# Fitting an antibody to a Deinococcus polyketide cyclase

How can a binder cover greasy side chains without stranding the polar groups beside them? This site on a polyketide cyclase from Deinococcus poses that problem: its strands, loops and helical surface mix leucines and isoleucines with glutamines, acids and arginines.

Target sequence: MWTYEHQAITTATPDALYRLWTNVTTWPEWNTDLQRADLRGAFTTGSHIDMLSAQGTLTLRLTDVQEHHAFTDEVELDGLHVRTTHRLDALPDGRTRITYRMEITGEHADTRGAEIGPAITGDFPDTVAALIRHAER

Starting antibody Fv: VH: QITLKESGPTLVKPTQTLTLTCTFSGFSLSTKKSAVSWIRQPPGKALEWLASISLIIEKQYNPSLKSRLTVTKDTSKNQVVLTMTNMDPVDTATYYCAREVLLVFDYWGQGTLVTVSS VL: DIQMTQSPSSLSTSVGDRVTITCRASQDIVFGVAWYQQKPGKAPKLLIYDTSKLQSGVASRFSGSGSGTDFTFTISSLQPEDVATYFCQQVQTTSSTFGQGTKLEIK

Here is the predicted structure of the unmutated complex.
Amino acid sequence: MWTYEHQAITTATPDALYRLWTNVTTWPEWNTDLQRADLRGAFTTGSHIDMLSAQGTLTLRLTDVQEHHAFTDEVELDGLHVRTTHRLDALPDGRTRITYRMEITGEHADTRGAEIGPAITGDFPDTVAALIRHAER
Amino acid sequence: QITLKESGPTLVKPTQTLTLTCTFSGFSLSTKKSAVSWIRQPPGKALEWLASISLIIEKQYNPSLKSRLTVTKDTSKNQVVLTMTNMDPVDTATYYCAREVLLVFDYWGQGTLVTVSS
Amino acid sequence: DIQMTQSPSSLSTSVGDRVTITCRASQDIVFGVAWYQQKPGKAPKLLIYDTSKLQSGVASRFSGSGSGTDFTFTISSLQPEDVATYFCQQVQTTSSTFGQGTKLEIK
Repeated sequence: MWTYEHQAITTATPDALYRLWTNVTTWPEWNTDLQRADLRGAFTTGSHIDMLSAQGTLTLRLTDVQEHHAFTDEVELDGLHVRTTHRLDALPDGRTRITYRMEITGEHADTRGAEIGPAITGDFPDTVAALIRHAER
Repeated sequence: QITLKESGPTLVKPTQTLTLTCTFSGFSLSTKKSAVSWIRQPPGKALEWLASISLIIEKQYNPSLKSRLTVTKDTSKNQVVLTMTNMDPVDTATYYCAREVLLVFDYWGQGTLVTVSS
Repeated sequence: DIQMTQSPSSLSTSVGDRVTITCRASQDIVFGVAWYQQKPGKAPKLLIYDTSKLQSGVASRFSGSGSGTDFTFTISSLQPEDVATYFCQQVQTTSSTFGQGTKLEIK
């Protein structure tokens, strides 16, 4: 299993951040790896998100959605299972902690996962920072 | 200065396996910025996408030809290799490799005509 | 599998004329289409991506438009060097499919 986690703190509310997450067609505005994103159906467990990036298209499956709090998406990449969890935690001082966590499993997770994991998650700090800037405007 | 060049045999007998190499420069498959694809064109006919290979998404194949195709990469040599089994005269075409970005092909090799005949 | 049906299959017109080529997709295209020019014995050349965006170094007389299943490629004023075959490509799926081509000639 290969894993990575990034956390950041913001003055933006969980509701403001969650609203940006559910507005999938706008994801490219704060995630520069994406050219397009398209949600099939509602932002709920079982729905799919199509994404277009430089390398081609991927379809994410929403496997857990907790309104105003968290969502998890999953994708298969050539025998690897990639699970990404996004969480919002209200802090006592009124700020919000954002957590992005990726877990890669599968037959070659220790080798191929360790190769591609950093390439995917290396942008998490910049992506989360851009999300925060977008939410605080 | 992005370039790609196809190399391999130009004549193949029916049932034989075709192996083509794409050697490219000016970009790398060790990043998530692009993919390399193989596209063929039978004489006087439309382009047909065969396969692509990239860092994250890895290997993808035309579903109608998937059982006959294998694509591999050597990122240190900037090479991609296409293998196509059980060649038939209908597979006679010009074979291209191209850089793929956002599913479009912005740089192409010159192509190599592969003739399949007995 | 998304089929791209291109029309007309051939076109003969005069220098300076406006040229219009259309592509129809067998299902809705959300991520757009691309257009290529191919001269005899040469590889295709990308002209238009993302339905309407001009590739770097491509003349501004070329343009593209459309949505859903119907897409259009236009040459505003045909030049002698534009004699070629033109292809559309759907960008919706990784299994890319191309139109059958439109051969453009000058009268």

Every structure and binding effect described here is predicted by computation, not measured. HC and LC mark the antibody's heavy and light chains, and residues without a prefix belong to the target. Numbering is sequential along each chain.

## 1. HC p.Ile57Tyr

HC Ile57, in CDR-H2, lies against Gln55, Gly56 and Leu58. Does a swap to tyrosine improve the fit?

No, predicted binding is about the same, and the starting design remains the current lead. Tyrosine adds a hydrogen bond to Ser53 and contact with Thr57, but the loss of HC Glu58's salt bridge to Arg112 may offset them.

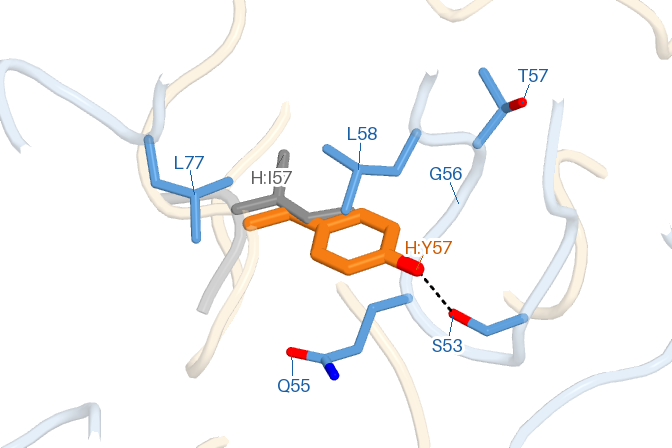
HC p.Ile57Tyr, with the old side chain gray, the new one orange, and target residues including Ser53, Gln55 and Leu58 blue. The close-ups each come from a single predicted structure, whose polar contacts are dashed; the text counts only contacts that most of the models share.

## 2. HC p.Ser54His

HC Ser54, also in CDR-H2, touches Gln55 and hydrogen-bonds to its side chain. If the current lead acquires histidine here, which way would binding move?

Downward, the prediction says, so serine stays. Histidine bonds to the backbone of Gln55 instead, and HC Leu55 loses its own backbone bond to that residue. The ring probably crowds a closely fitted polar network.

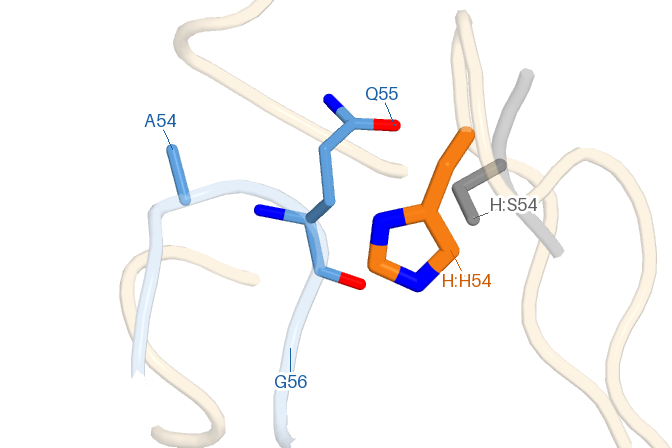
HC p.Ser54His beside Ala54, Gln55 and Gly56.

## 3. LC p.Phe31Leu

LC Phe31, in CDR-L1, covers Arg36, Asp50, Met51 and Leu52. Would leucine leave the target more firmly bound?

No, the modelled hold is about as firm, and the swap is set aside. Leucine reaches only Arg36 and Leu52, and LC Asp50 loses its salt bridge to Arg36. The ring's wider coverage appears dispensable.

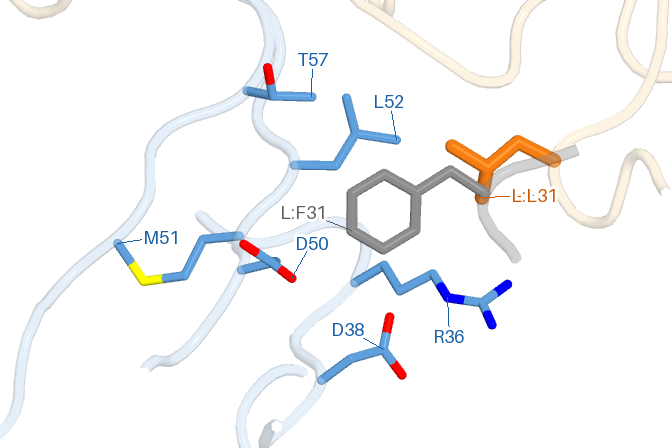
LC p.Phe31Leu near Arg36, Asp50, Met51 and Leu52.

## 4. HC p.Glu100Met

HC Glu100, in CDR-H3, only grazes Ala54, Gln55 and Gly56. Does methionine complement the target better?

Yes, predicted binding improves, and this variant becomes the current lead. Methionine's contact is just as light, although HC Leu102 now meets Leu52 and LC Val30 meets Asp38. Direct contacts do not explain the gain; removing a partly buried charge may lower the cost of shedding water.

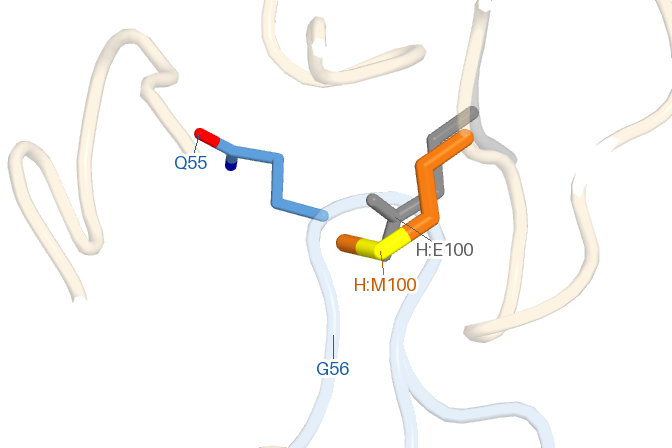
HC p.Glu100Met beside Gln55 and Gly56.

## 5. HC p.Ser54Arg

HC Ser54 still hydrogen-bonds to Gln55 in the current lead. Suppose it becomes arginine: where would binding go?

Sharply downward, by prediction, so the swap is dropped. Arginine touches Gln55 without bonding to it. HC Leu55's backbone bond to Gln55 and HC Glu58's salt bridge to Arg112 also disappear, suggesting that the long, charged side chain disturbs the surrounding loop.

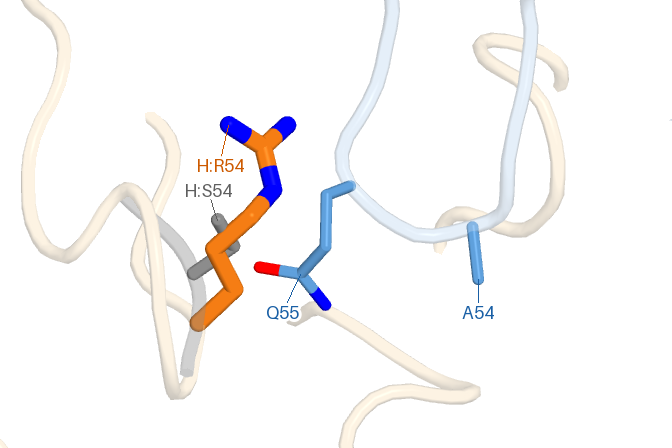
HC p.Ser54Arg next to Ala54 and Gln55.

## 6. HC p.Lys32Leu

HC Lys32, in CDR-H1, forms salt bridges with Asp33 and Asp123 and hydrogen-bonds to the backbone of Ala119. Would leucine hold the target more firmly?

No, the computed hold is weaker, and lysine stays. Leucine touches Ala119 and its backbone bonds to Gln55, but both salt bridges vanish. The paired acids probably need a positive partner.

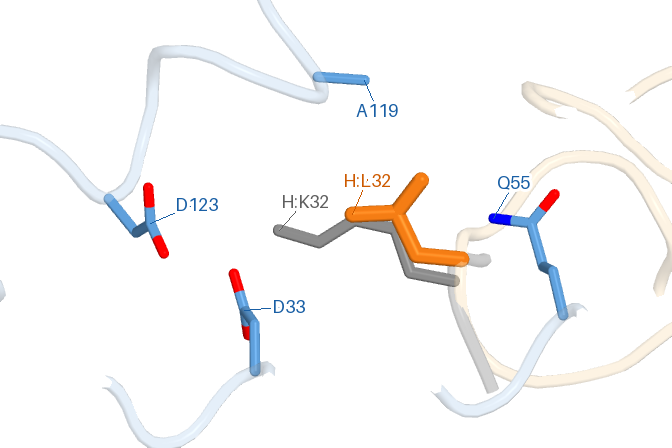
HC p.Lys32Leu among Asp33, Gln55, Ala119 and Asp123.

## 7. LC p.Phe31Arg

In the current lead, LC Phe31 contacts Arg36, Asp38, Asp50, Met51, Leu52 and Thr57. Does arginine make a better match for this patch?

No, predicted binding is essentially unchanged, and phenylalanine remains. Arginine keeps the Leu52 contact but sits near the like charge of Arg36, which loses its salbridge partner, LC Asp50. The contacts do not explain why this costs so little.

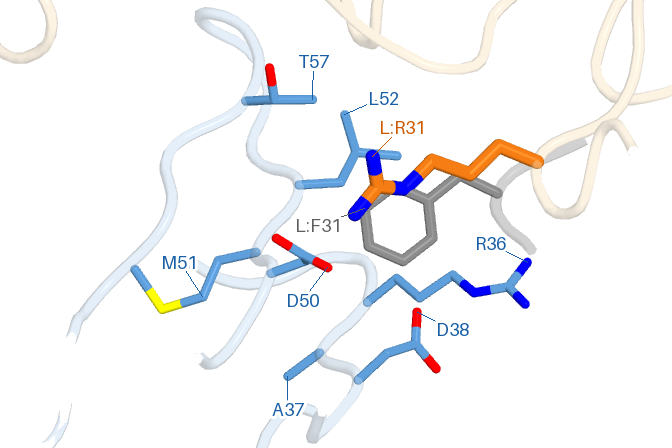
LC p.Phe31Arg near Arg36, Asp38, Asp50 and Leu52.

## 8. HC p.Ser54Lys

The small hydroxyl of HC Ser54 bonds to the Gln55 side chain. If lysine takes the serine's place, which way would binding move?

Steeply downward in the prediction, so the current lead stands. Lysine bonds to the backbone of Gln55 instead, and HC Glu58 loses its salt bridge to Arg112. All three larger replacements forfeit serine's side-chain bond, and positive charge may explain why lysine and arginine fare worse than histidine.

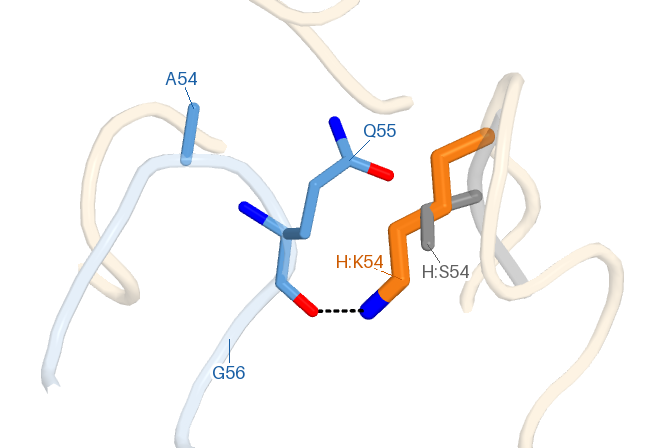
HC p.Ser54Lys beside Ala54, Gln55 and Gly56.

## 9. LC p.Thr94Asn

LC Thr94, in CDR-L3, hydrogen-bonds to Thr57 through both backbone and side chain. Would asparagine give a firmer grip than the current lead has?

Yes, the predicted grip is firmer, and the swap is carried forward. Asparagine gives up the bond from its own backbone but rests against Thr57, bonding to its backbone and side chain. HC Lys32 and HC Met100 also gain contacts with Gln55, so the benefit may be partly indirect.

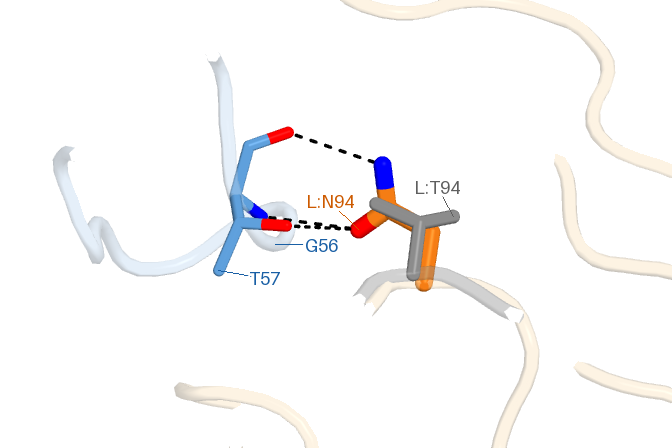
LC p.Thr94Asn next to Gly56 and Thr57.

## 10. HC p.Ile56Val

HC Ile56, in CDR-H2, nestles against Gln55 and Ile120, and its backbone bonds to Gln55. Does the smaller valine improve complementarity?

No, modelled binding stays about level, and isoleucine is retained. Valine preserves those same contacts, which suggests that either branched, nonpolar side chain fills the space adequately.

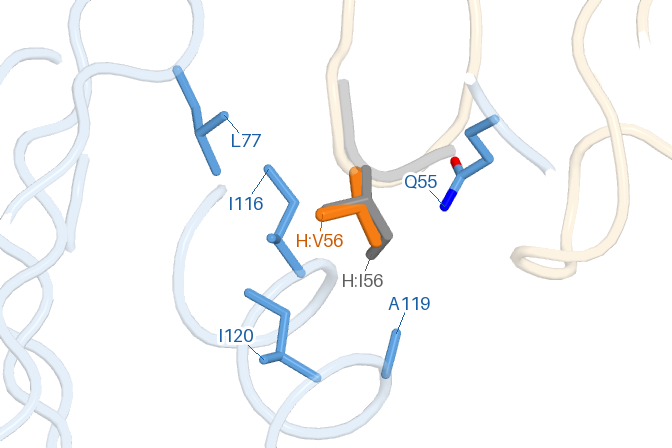
HC p.Ile56Val among Gln55, Ile116 and Ile120.

## 11. HC p.Leu102Tyr

HC Leu102, in CDR-H3, lies across Gln35, Leu52, Ser53 and Ala54, sharing a backbone-to-backbone hydrogen bond with Ala54. With tyrosine here, in which direction would binding shift?

Upward, according to the prediction, and the swap joins the current lead. Tyrosine keeps the same partners. Elsewhere, the backbones of HC Leu55 and HC Ile56 gain bonds to Arg112, while LC Asn94 loses its bond to the Thr57 side chain. A broad, flat ring plausibly covers this patch more fully.

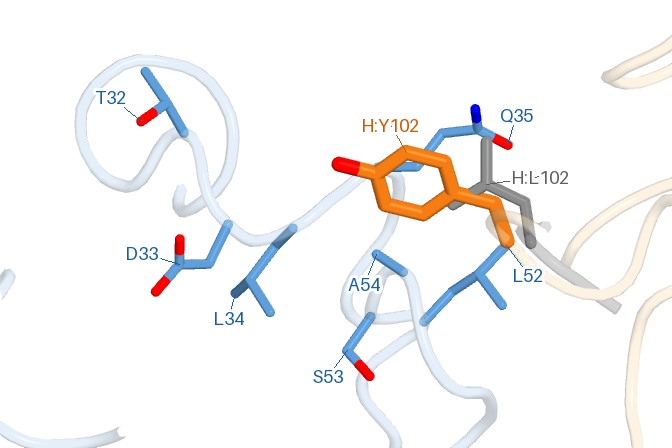
HC p.Leu102Tyr near Gln35, Leu52, Ser53 and Ala54.

## 12. HC p.Ile56Arg

HC Ile56 now touches Gln55, Ile116 and Ile120, with backbone bonds to Gln55 and Arg112. Would arginine secure the target more firmly?

No, far less firmly by prediction, so isoleucine stays. Arginine gains a salt bridge to Asp123 and a bond to the Ala119 backbone, but loses the Ile116 contact and the Arg112 bond. Placing a bulky charge among nonpolar side chains likely costs more than the salt bridge repays.

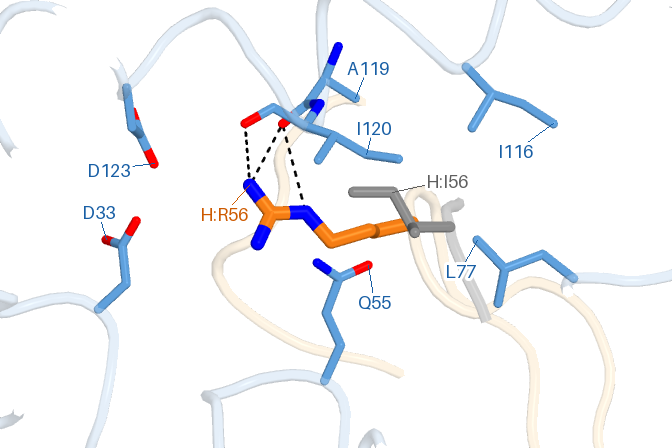
HC p.Ile56Arg among Ile116, Ala119, Ile120 and Asp123.

## 13. HC p.Tyr102Gln

HC Tyr102 spans Gln35, Leu52, Ser53 and Ala54. Does glutamine suit this surface better?

No, predicted binding worsens, and tyrosine is kept. Glutamine adds a hydrogen bond to Gln35 and retains the backbone bond to Ala54, but no longer lies snugly against Ser53 and Ala54. Coverage seems to matter more here than an extra polar bond.

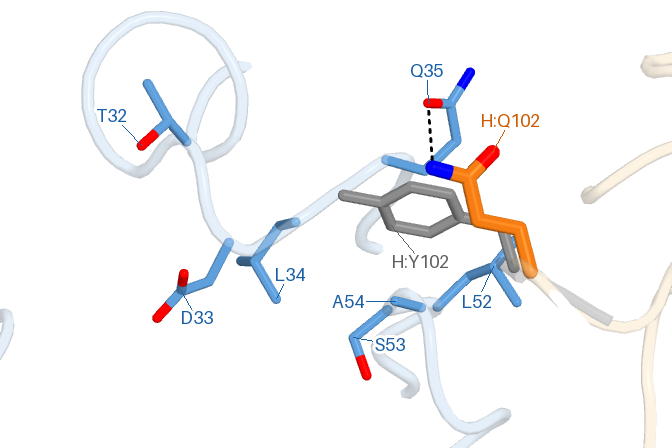
HC p.Tyr102Gln beside Gln35, Leu52, Ser53 and Ala54.

## 14. HC p.Tyr102Phe

HC Tyr102 presents a hydroxyl-bearing ring to Gln35, Leu52, Ser53 and Ala54. If a swap to phenylalanine removes that hydroxyl, where would binding move?

Probably nowhere: the prediction is about flat, and the current lead stands. Phenylalanine keeps all of tyrosine's partners and also reaches Leu34. The ring itself therefore appears to supply the advantage over leucine and glutamine.

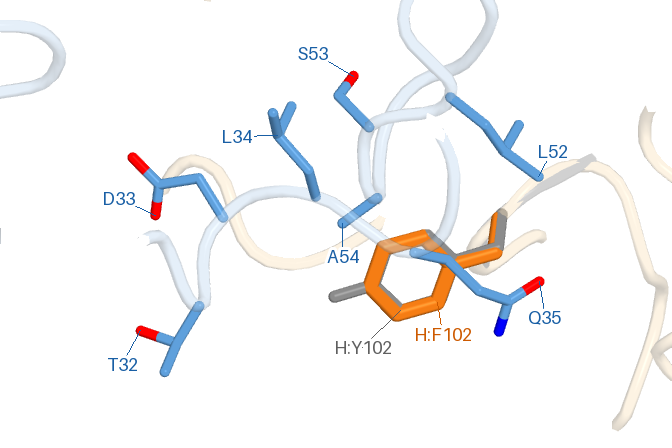
HC p.Tyr102Phe near Leu34, Gln35, Leu52 and Ala54.

## What this target wants

The best design of the series carries HC p.Glu100Met, LC p.Thr94Asn and HC p.Leu102Tyr. It is predicted to bind far better than the start, and its interface is modelled with confidence.

Final antibody Fv: VH: QITLKESGPTLVKPTQTLTLTCTFSGFSLSTKKSAVSWIRQPPGKALEWLASISLIIEKQYNPSLKSRLTVTKDTSKNQVVLTMTNMDPVDTATYYCARMVYLVFDYWGQGTLVTVSS VL: DIQMTQSPSSLSTSVGDRVTITCRASQDIVFGVAWYQQKPGKAPKLLIYDTSKLQSGVASRFSGSGSGTDFTFTISSLQPEDVATYFCQQVQTNSSTFGQGTKLEIK

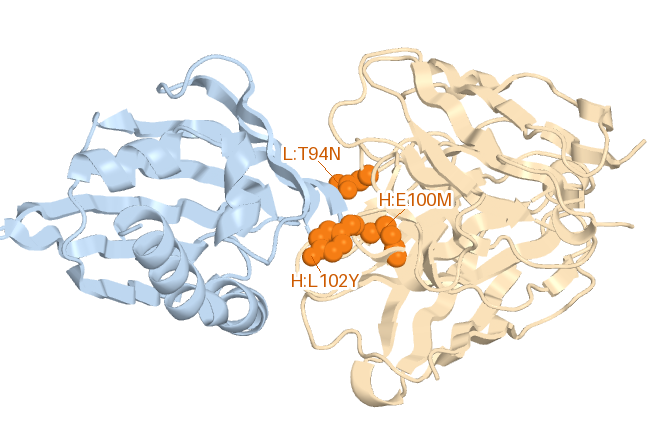
The whole final complex, with the target pale blue, the binder pale orange, and side chains that differ from the start as orange spheres.

The predictions favor a binder that closes around Gln55, with a small hydrogen-bonding serine at HC 54 and neutral methionine over glutamate at HC 100. They also favor a positive charge at HC 32 for Asp33 and Asp123, a branched nonpolar residue at HC 56 against Ile120, an aromatic ring at HC 102, and asparagine at LC 94 beside Thr57. HC 57 and LC 31 tolerate the alternatives tried.

They argue against bulky or positive side chains at HC 54, arginine at HC 56, removing the charge at HC 32, and trading the HC 102 ring for a flexible amide, even when the swap brings a new hydrogen bond or salt bridge.